# Editing a helical minibinder against a Protofrankia monooxygenase

On one side of the antibiotic biosynthesis monooxygenase from Protofrankia, a helical stretch rich in charged and polar side chains runs beside strands bearing hydrophobic ones. A 67-residue minibinder is modelled with two helices lying across this surface.

Target sequence: MSASSTFRIVLTQQITPGREREFEETWLQVAPDAAKQPGNLGAWLVRSTDDPSTYYIFGEWANEQAYQEFQRNPEHLEHRKRLHALRTSFSAAAGTVVAHLPGVDARTYAEQAG

Starting binder: MSEEERKAKIAKLIEDYAVLQDTLDEAIAIYNNMSDKSEETRAYFEETAKDLREQMEAAAKEIELLR

Modelled complex:
């Protein structure tokens, strides 16, 4: 059985100045649909500390094929339209997980969040 | 269909095309940056790119029919 390594993407986005909160709210409204895509392991929306209009999205996928299926799935087109309307540019990178070392304080989110 | 409705539908399709193009650009950027492209990775990327381009072509054809 051939299986891909777990797959990670990093999307860096420049958001139209003044519309950053709108972008955050929109992402939270549409991200649950991405989370339903087979093979999605989760995602993070991160605001840059260096530039208030820069955001990083860290996407976690079981394998590259799951990510590719998400990219071509037309069911997400309307959500992408809402998000893309708020960005002025982007760049993208990807990788496969080579290793994970949990920290001494790592726990499930539910145990940590209370 | 009214003139206003036709123009609105064309505008929506132009937006669909632009977003599909952006999505394809994201997929291409990630694929091109991979240093290790297995046969499986290539096949899946090619299928994704073909699918996205077909969606773009469908939008473009519909725009042409409405003009």
């Amino acid at each position: 059985m051939s299986a891909s390594s777990t797959f990670r993407i990093v999307l860096t986005q420049q958001i139209t100045p003044g519309r950053e909160r709108e972008f955050e709210e929109t992402w939270l409204q549409v991200a649950p649909d991405a989370a339903k895509q087979p093979g999605n392991l989760g995602a993070w929306l991160v605001r840059s500390t260096d530039d208030p209009s820069t955001y990083y999205i860290f996407g976690e996928w079981a394998n590259e094929q799951a990510y590719q299926e998400f990219q071509r799935n037309p069911e997400h087109l309307e959500h992408r339209k809402r998000l893309h309307a708020l960005r002025t540019s982007f760049s993208a990178a990807a990788g496969t997980v080579v290793a994970h070392l949990p920290g001494v304080d790592a726990r499930t989110y539910a145990e940590q969040a209370g | 269909m009214s003139e206003e409705e036709r123009k609105a539908k064309i505008a929506k399709l132009i937006e669909d095309y632009a977003v599909l193009q952006d999505t394809l650009d994201e997929a291409i950027a990630i694929y091109n940056n991979m240093s290790d492209k297995s046969e499986e990775t290539r096949a899946y990327f090619e299928e994704t790119a073909k699918d996205l381009r077909e969606q773009m072509e469908a939008a473009a054809k519909e725009i042409e029919l409405l003009r």

In the starting model, the binder's first helix runs past target Leu77, Lys81 and His84 to reach Ile9, Leu11 and Phe90 on the strands. Its second helix meets target Glu64, Gln68 and Arg72.

A script chooses the edits, and each mutant is built from and compared with the best design so far. All structures and binding outcomes here are computational estimates, and none has been measured.

## Thr23 to Ser

Changing Thr23 to Ser is predicted to be tolerated, with no real gain. Threonine on the first helix rests against target Gln71 and Arg80, whereas serine, a methyl group smaller, only grazes them and His84. That packing seems to count for little, and the starting design stays.

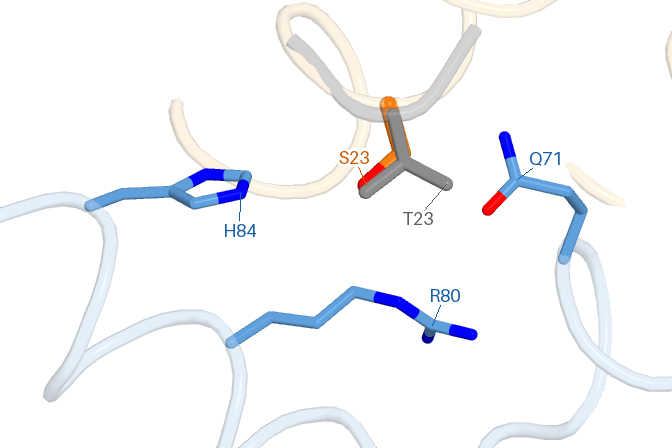
Thr23 to Ser, with the old side chain in gray, the new one in orange, and target Gln71, Arg80 and His84 in blue. Throughout, dashed lines are the polar contacts of just the one model drawn; the text follows the consensus of the predictions, so the two can differ.

## Asp16 to Phe, Tyr44 to Gln and Asp51 to Ser

The mutant combining Asp16 to Phe, Tyr44 to Gln and Asp51 to Ser ranks worse. Beforehand, Asp16 and Asp51 form salt bridges with target Lys81 and Arg72 respectively, and Tyr44 lies against target Gln65 and Gln68. The mutant cannot be placed reliably, so lost charge pairing is only a plausible explanation.

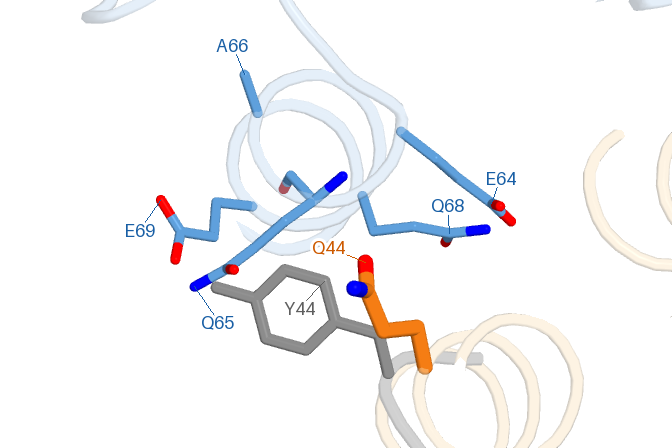
Tyr44 to Gln, with target residues including Glu64, Gln65 and Gln68.

## Glu40 to Arg and Glu47 to Pro

Together, Glu40 to Arg and Glu47 to Pro leave the ranking about the same and are not kept. On the second helix, Arg40 just reaches target Glu64, where Glu40 has no lasting contact. Pro47 gives up a salt bridge to target Arg72, while binder Met34 and Thr41 let go of target Phe7 and Glu64. The contacts do not explain why these losses cost so little.

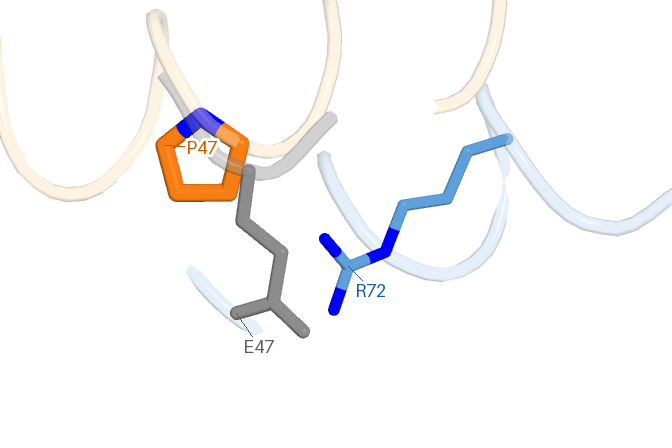
Glu47 to Pro beside target Arg72.

## Ile30 to Leu

Swapping Ile30 to Leu is expected to leave affinity much as it is. Both isomers nestle against target Ile9, Tyr67 and Ala92, and leucine also reaches Ala93 and Ala94. This hydrophobic patch appears to accept either shape, and Ile30 remains.

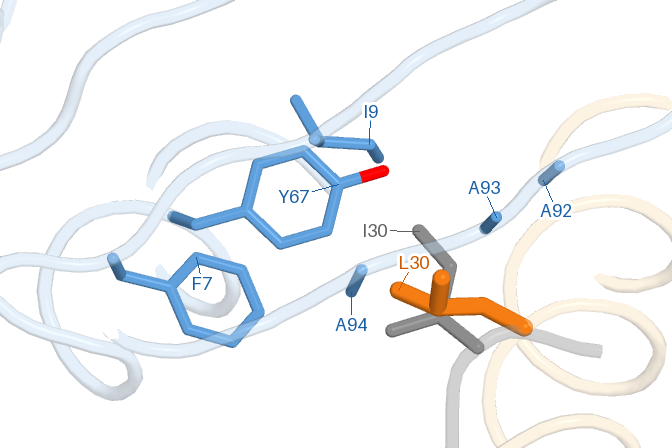
Ile30 to Leu among target Phe7, Ile9, Tyr67 and Ala92 through Ala94.

## Asp16 to Lys, Glu26 to Pro and Ile30 to Val

Asp16 to Lys, Glu26 to Pro and Ile30 to Val give a poorer predicted binder, with no trustworthy bound structure. The edits remove the acids that pair with target Lys81 and Arg87 and shorten the side chain beside target Ile9. Lysine may also repel target Lys81, and proline may distort the first helix, but these effects cannot be separated.

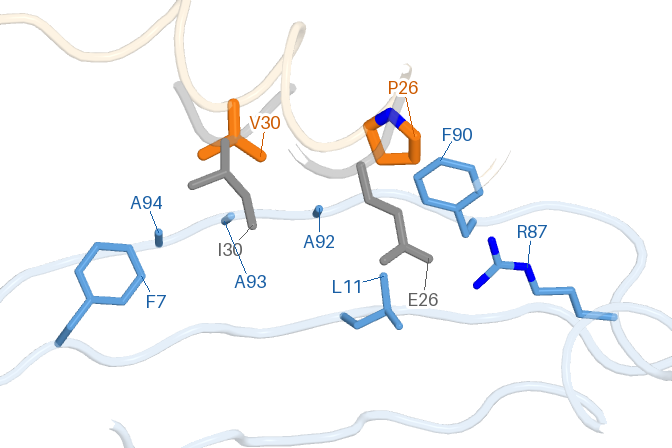
Glu26 to Pro and Ile30 to Val, overlaid on the earlier design's pose near target Leu11, Arg87, Phe90 and Ala92.

## Glu26 to Trp and Thr48 to Lys

Pairing Glu26 to Trp with Thr48 to Lys is disfavored by the calculation. Glu26 lies along target Leu11 and Phe90 while pairing with Arg87, and binder Thr48 hydrogen-bonds to target Gln68 beside Arg72. The new contacts are uncertain, though a bulky ring replacing the acid, or a positive charge next to target Arg72, could be unwelcome.

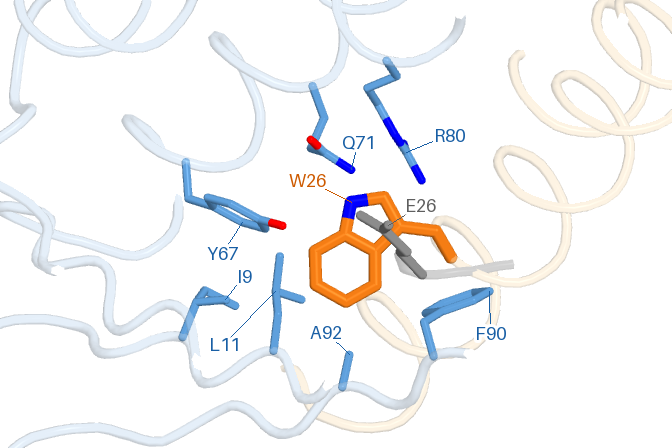
Glu26 to Trp, with target residues including Leu11, Tyr67, Gln71 and Phe90.

## Val19 to Leu

On its own, Val19 to Leu is predicted to be damaging. Valine on the first helix fits among target Leu77, Arg80 and Lys81, but with leucine the model finds no convincing placement for the binder. The longer side chain may simply be too large for this spot.

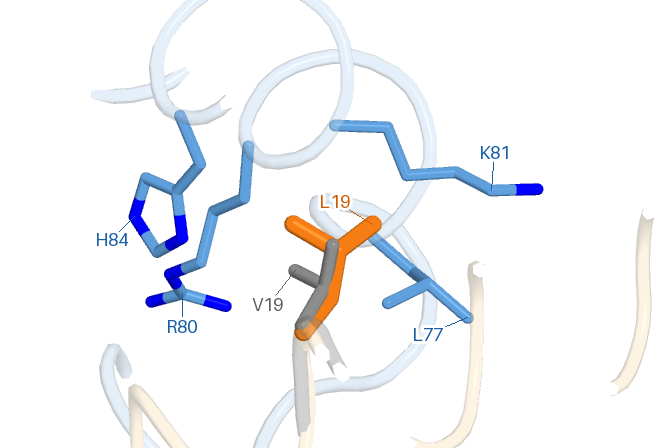
Val19 to Leu, overlaid on the earlier design's pose with target Leu77, Arg80, Lys81 and His84.

## Ala27 to Glu, Tyr44 to Leu and Glu46 to Ile

With Ala27 to Glu, Tyr44 to Leu and Glu46 to Ile, the mutant ranks far better and becomes the best design so far. Ala27 scarcely reaches target Gln71, whereas glutamate extends from the first helix to hydrogen-bond with target Tyr67, Gln68 and Gln71. Their hydroxyl and amide groups are natural donors for a carboxylate.

Leu44 sits against target Glu64 and Gln65 instead of Gln65 and Gln68, and binder position 46 has no lasting contact either way. Binder Thr23 and Met34 lose their packing. The new hydrogen bonds are an attractive explanation, but this mutant alone cannot divide the credit.

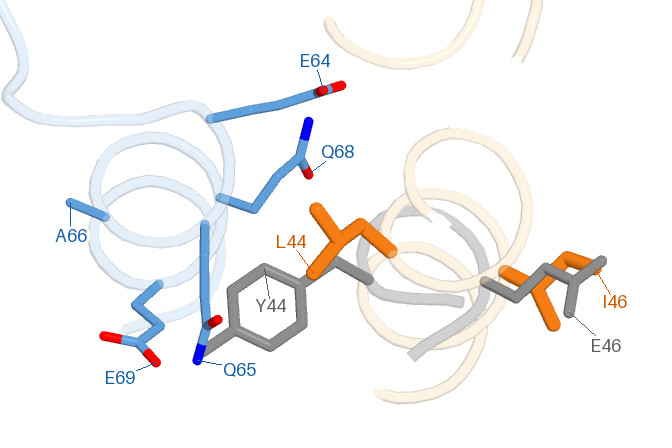
Tyr44 to Leu and Glu46 to Ile, with target residues including Glu64, Gln65 and Gln68.

## Glu15 to Met and Leu44 to Arg

Glu15 to Met plus Leu44 to Arg is expected to reduce affinity sharply. Met15 leans on target Lys81 as the glutamate does, and Arg44 gains a salt bridge to target Glu64. However, binder Glu27 loses its hydrogen bond to target Gln68, and binder Thr41 its packing against target Glu64. An exposed salt bridge may be too little to offset the disturbance nearby.

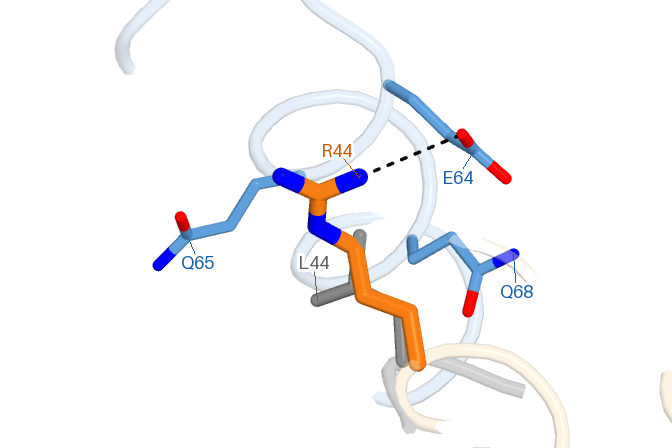
Leu44 to Arg beside target Glu64, Gln65 and Gln68.

## Leu44 to Tyr

Returning Leu44 to Tyr makes a poorer predicted binder. Tyrosine keeps the contacts with target Glu64 and Gln65 and adds Gln68, so touching more surface is not sufficient. This single edit shows that leucine itself helps in the current background, perhaps because it fits more comfortably than a rigid ring.

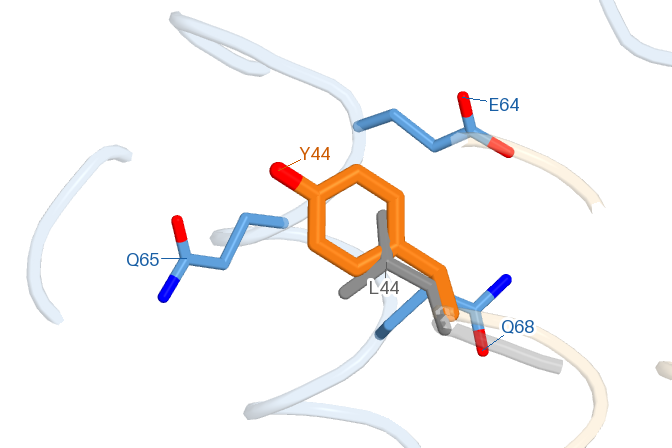
Leu44 to Tyr with target Glu64, Gln65 and Gln68.

## Tyr31 to Ile and Thr41 to Ser

Tyr31 to Ile with Thr41 to Ser is favored by the calculation, and both edits carry forward. Serine preserves threonine's hydrogen bond to target Glu64, while neither residue at binder position 31 holds a target contact.

Elsewhere, binder Thr23, Asp25 and Ile30 gain packing against target Gln71, Phe90 and Ala94 respectively, as binder Leu44 and Glu47 release target Gln65 and Arg72. The first helix may be settling closer, though either edit could be responsible.

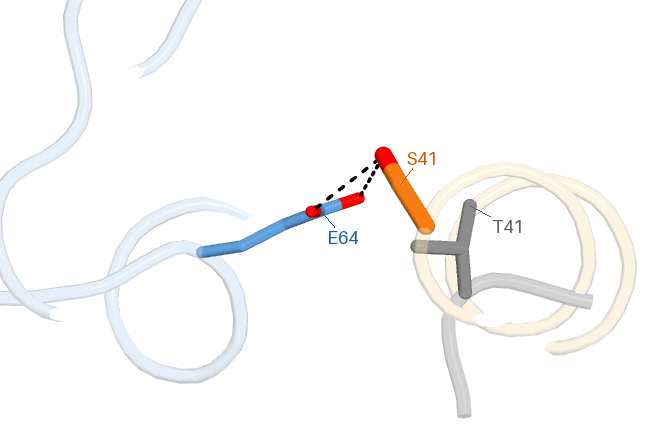
Thr41 to Ser next to target Glu64.

## Asp22 to Ser

Changing Asp22 to Ser makes little difference to the ranking. Serine stays against target His84 and adds hydrogen bonds to it and to Arg87. Such bonds may merely replace ones made with water, and Asp22 is retained.

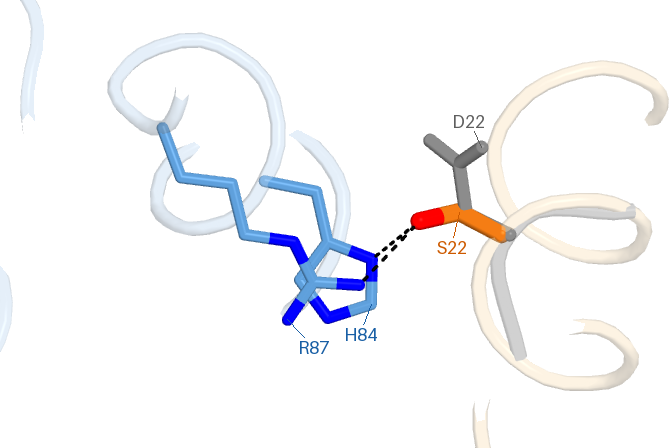
Asp22 to Ser with target His84 and Arg87.

## Thr48 to His

Thr48 to His is predicted to be very damaging. Histidine keeps the hydrogen bond to target Gln68 and the packing against Gln68 and Arg72, and also reaches Gln71. Binder Thr23 and Glu26 lose their hold on that glutamine, and binder Leu20 parts from target Leu77.

The larger ring probably displaces the first helix. New polar contacts from binder Asp22 and Thr23 apparently do not compensate.

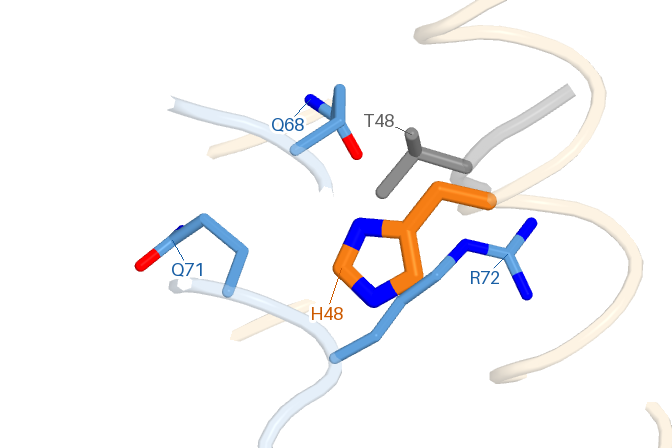
Thr48 to His among target Gln68, Gln71 and Arg72.

## Lys12 to Arg

The Lys12 to Arg mutant ranks about level and is not adopted. In the best design so far, lysine only brushes target Glu78, and arginine makes similarly slight contact with target Lys81. Keeping the same charge at the rim of the interface seems to change little.

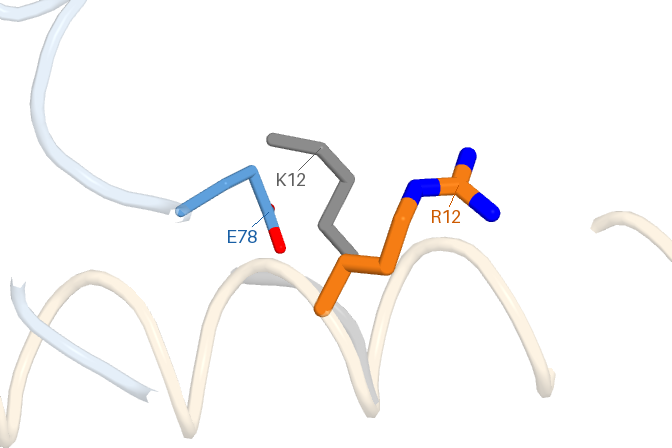
Lys12 to Arg near target Glu78.

## Lys37 to Pro

Lys37 to Pro is expected to enhance affinity and joins the best design so far. Neither residue makes a lasting target contact from this loop between the helices. Binder Asp16, Ile30 and Leu44 gain packing against target Lys81, Tyr67 and Gln65, while binder Glu15, Ile30 and Phe45 lose contacts with target Lys81, Ala94 and Phe7.

These exchanges offer no clear explanation. Proline restricts the backbone, so it may help the loop hold the helices in a suitable arrangement.

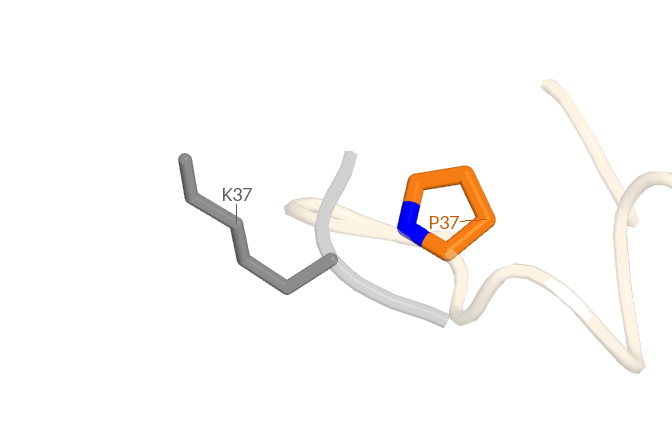
Lys37 to Pro, with the old binder overlaid on the new pose and no target residue near enough to draw.

## Leu20 to Val

Shortening Leu20 to Val yields a far poorer predicted binder. Both side chains touch target Leu77, but binder Thr48 loses a hydrogen bond to target Arg72. Valine's shorter reach and weaker preference for helices could alter how the binder sits, although the contacts hardly account for so large a drop.

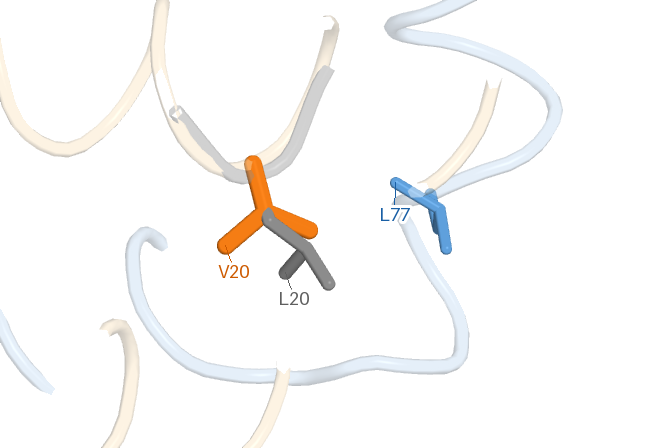
Leu20 to Val beside target Leu77.

## Glu26 to Leu and Leu44 to Ala

Combining Glu26 to Leu with Leu44 to Ala ranks far worse. Leu26 still lies against target Leu11 and Phe90 and adds Ala92, but cannot reproduce glutamate's hydrogen bond to Gln71 or salt bridge to Arg87. Ala44 only skims target Gln65 and Gln68, giving up leucine's packing.

Binder Asn33 also loses its bond to the backbone of target Ala92, while binder Asp22 and Gln55 gain contacts. Either edit, or both, could drive the decline.

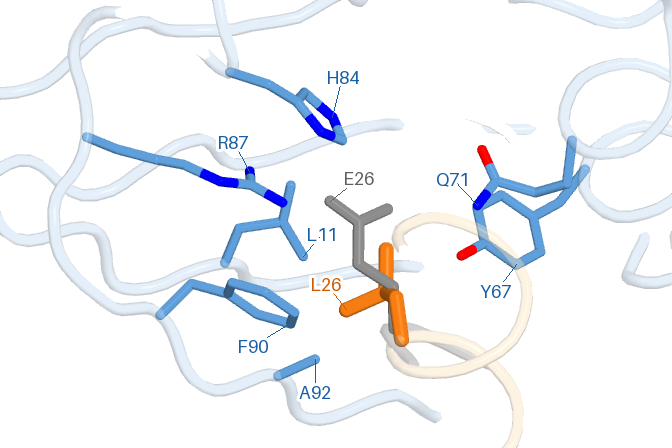
Glu26 to Leu, with target residues including Leu11, Gln71, Arg87 and Phe90.

## The best design overall

The best design carries Ala27 to Glu, Tyr31 to Ile, Lys37 to Pro, Thr41 to Ser, Tyr44 to Leu and Glu46 to Ile. It ranks far better than the start, and its interface is predicted with confidence.

Final binder: MSEEERKAKIAKLIEDYAVLQDTLDEEIAIINNMSDPSEESRALFIETAKDLREQMEAAAKEIELLR

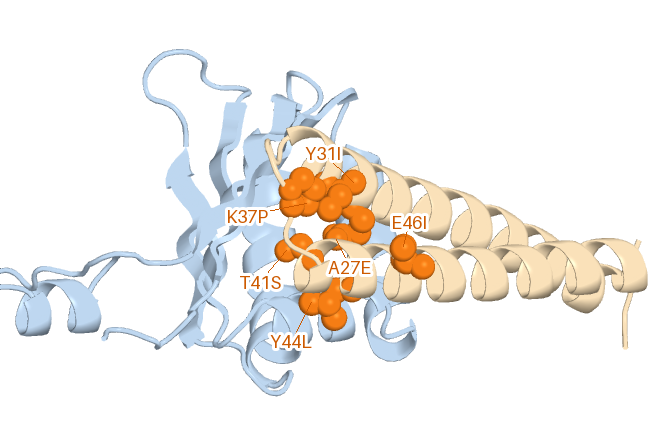
The whole final complex, with the target in pale blue, the binder in pale orange and side chains that differ from the start as orange spheres.

## What this target wants from a binder

The predictions favor a first helix with acidic side chains flanked by hydrophobic ones. Binder Glu27 hydrogen-bonds to target Tyr67, Gln68 and Gln71, while binder Glu26 links target Gln71 and Arg87, though neither position is edited alone. On one side, binder Val19 and Leu20 meet target Leu77 and appear sensitive to size. On the other, binder position 30 accepts isoleucine or leucine against the target's strands.

On the second helix, the predictions favor leucine at 44, a small hydroxyl side chain at 41 facing target Glu64, and compact threonine at 48 between target Gln68 and Arg72. Proline is favored at binder loop position 37, away from the target.

The calculations argue against leucine at binder position 19, valine at 20, tyrosine at 44 and bulky residues at 48. Less directly, they also disfavor removing the binder's acids at 16 and 26. An added contact is no guarantee of better predicted binding, especially when it unsettles those already made with target Gln68 and Gln71.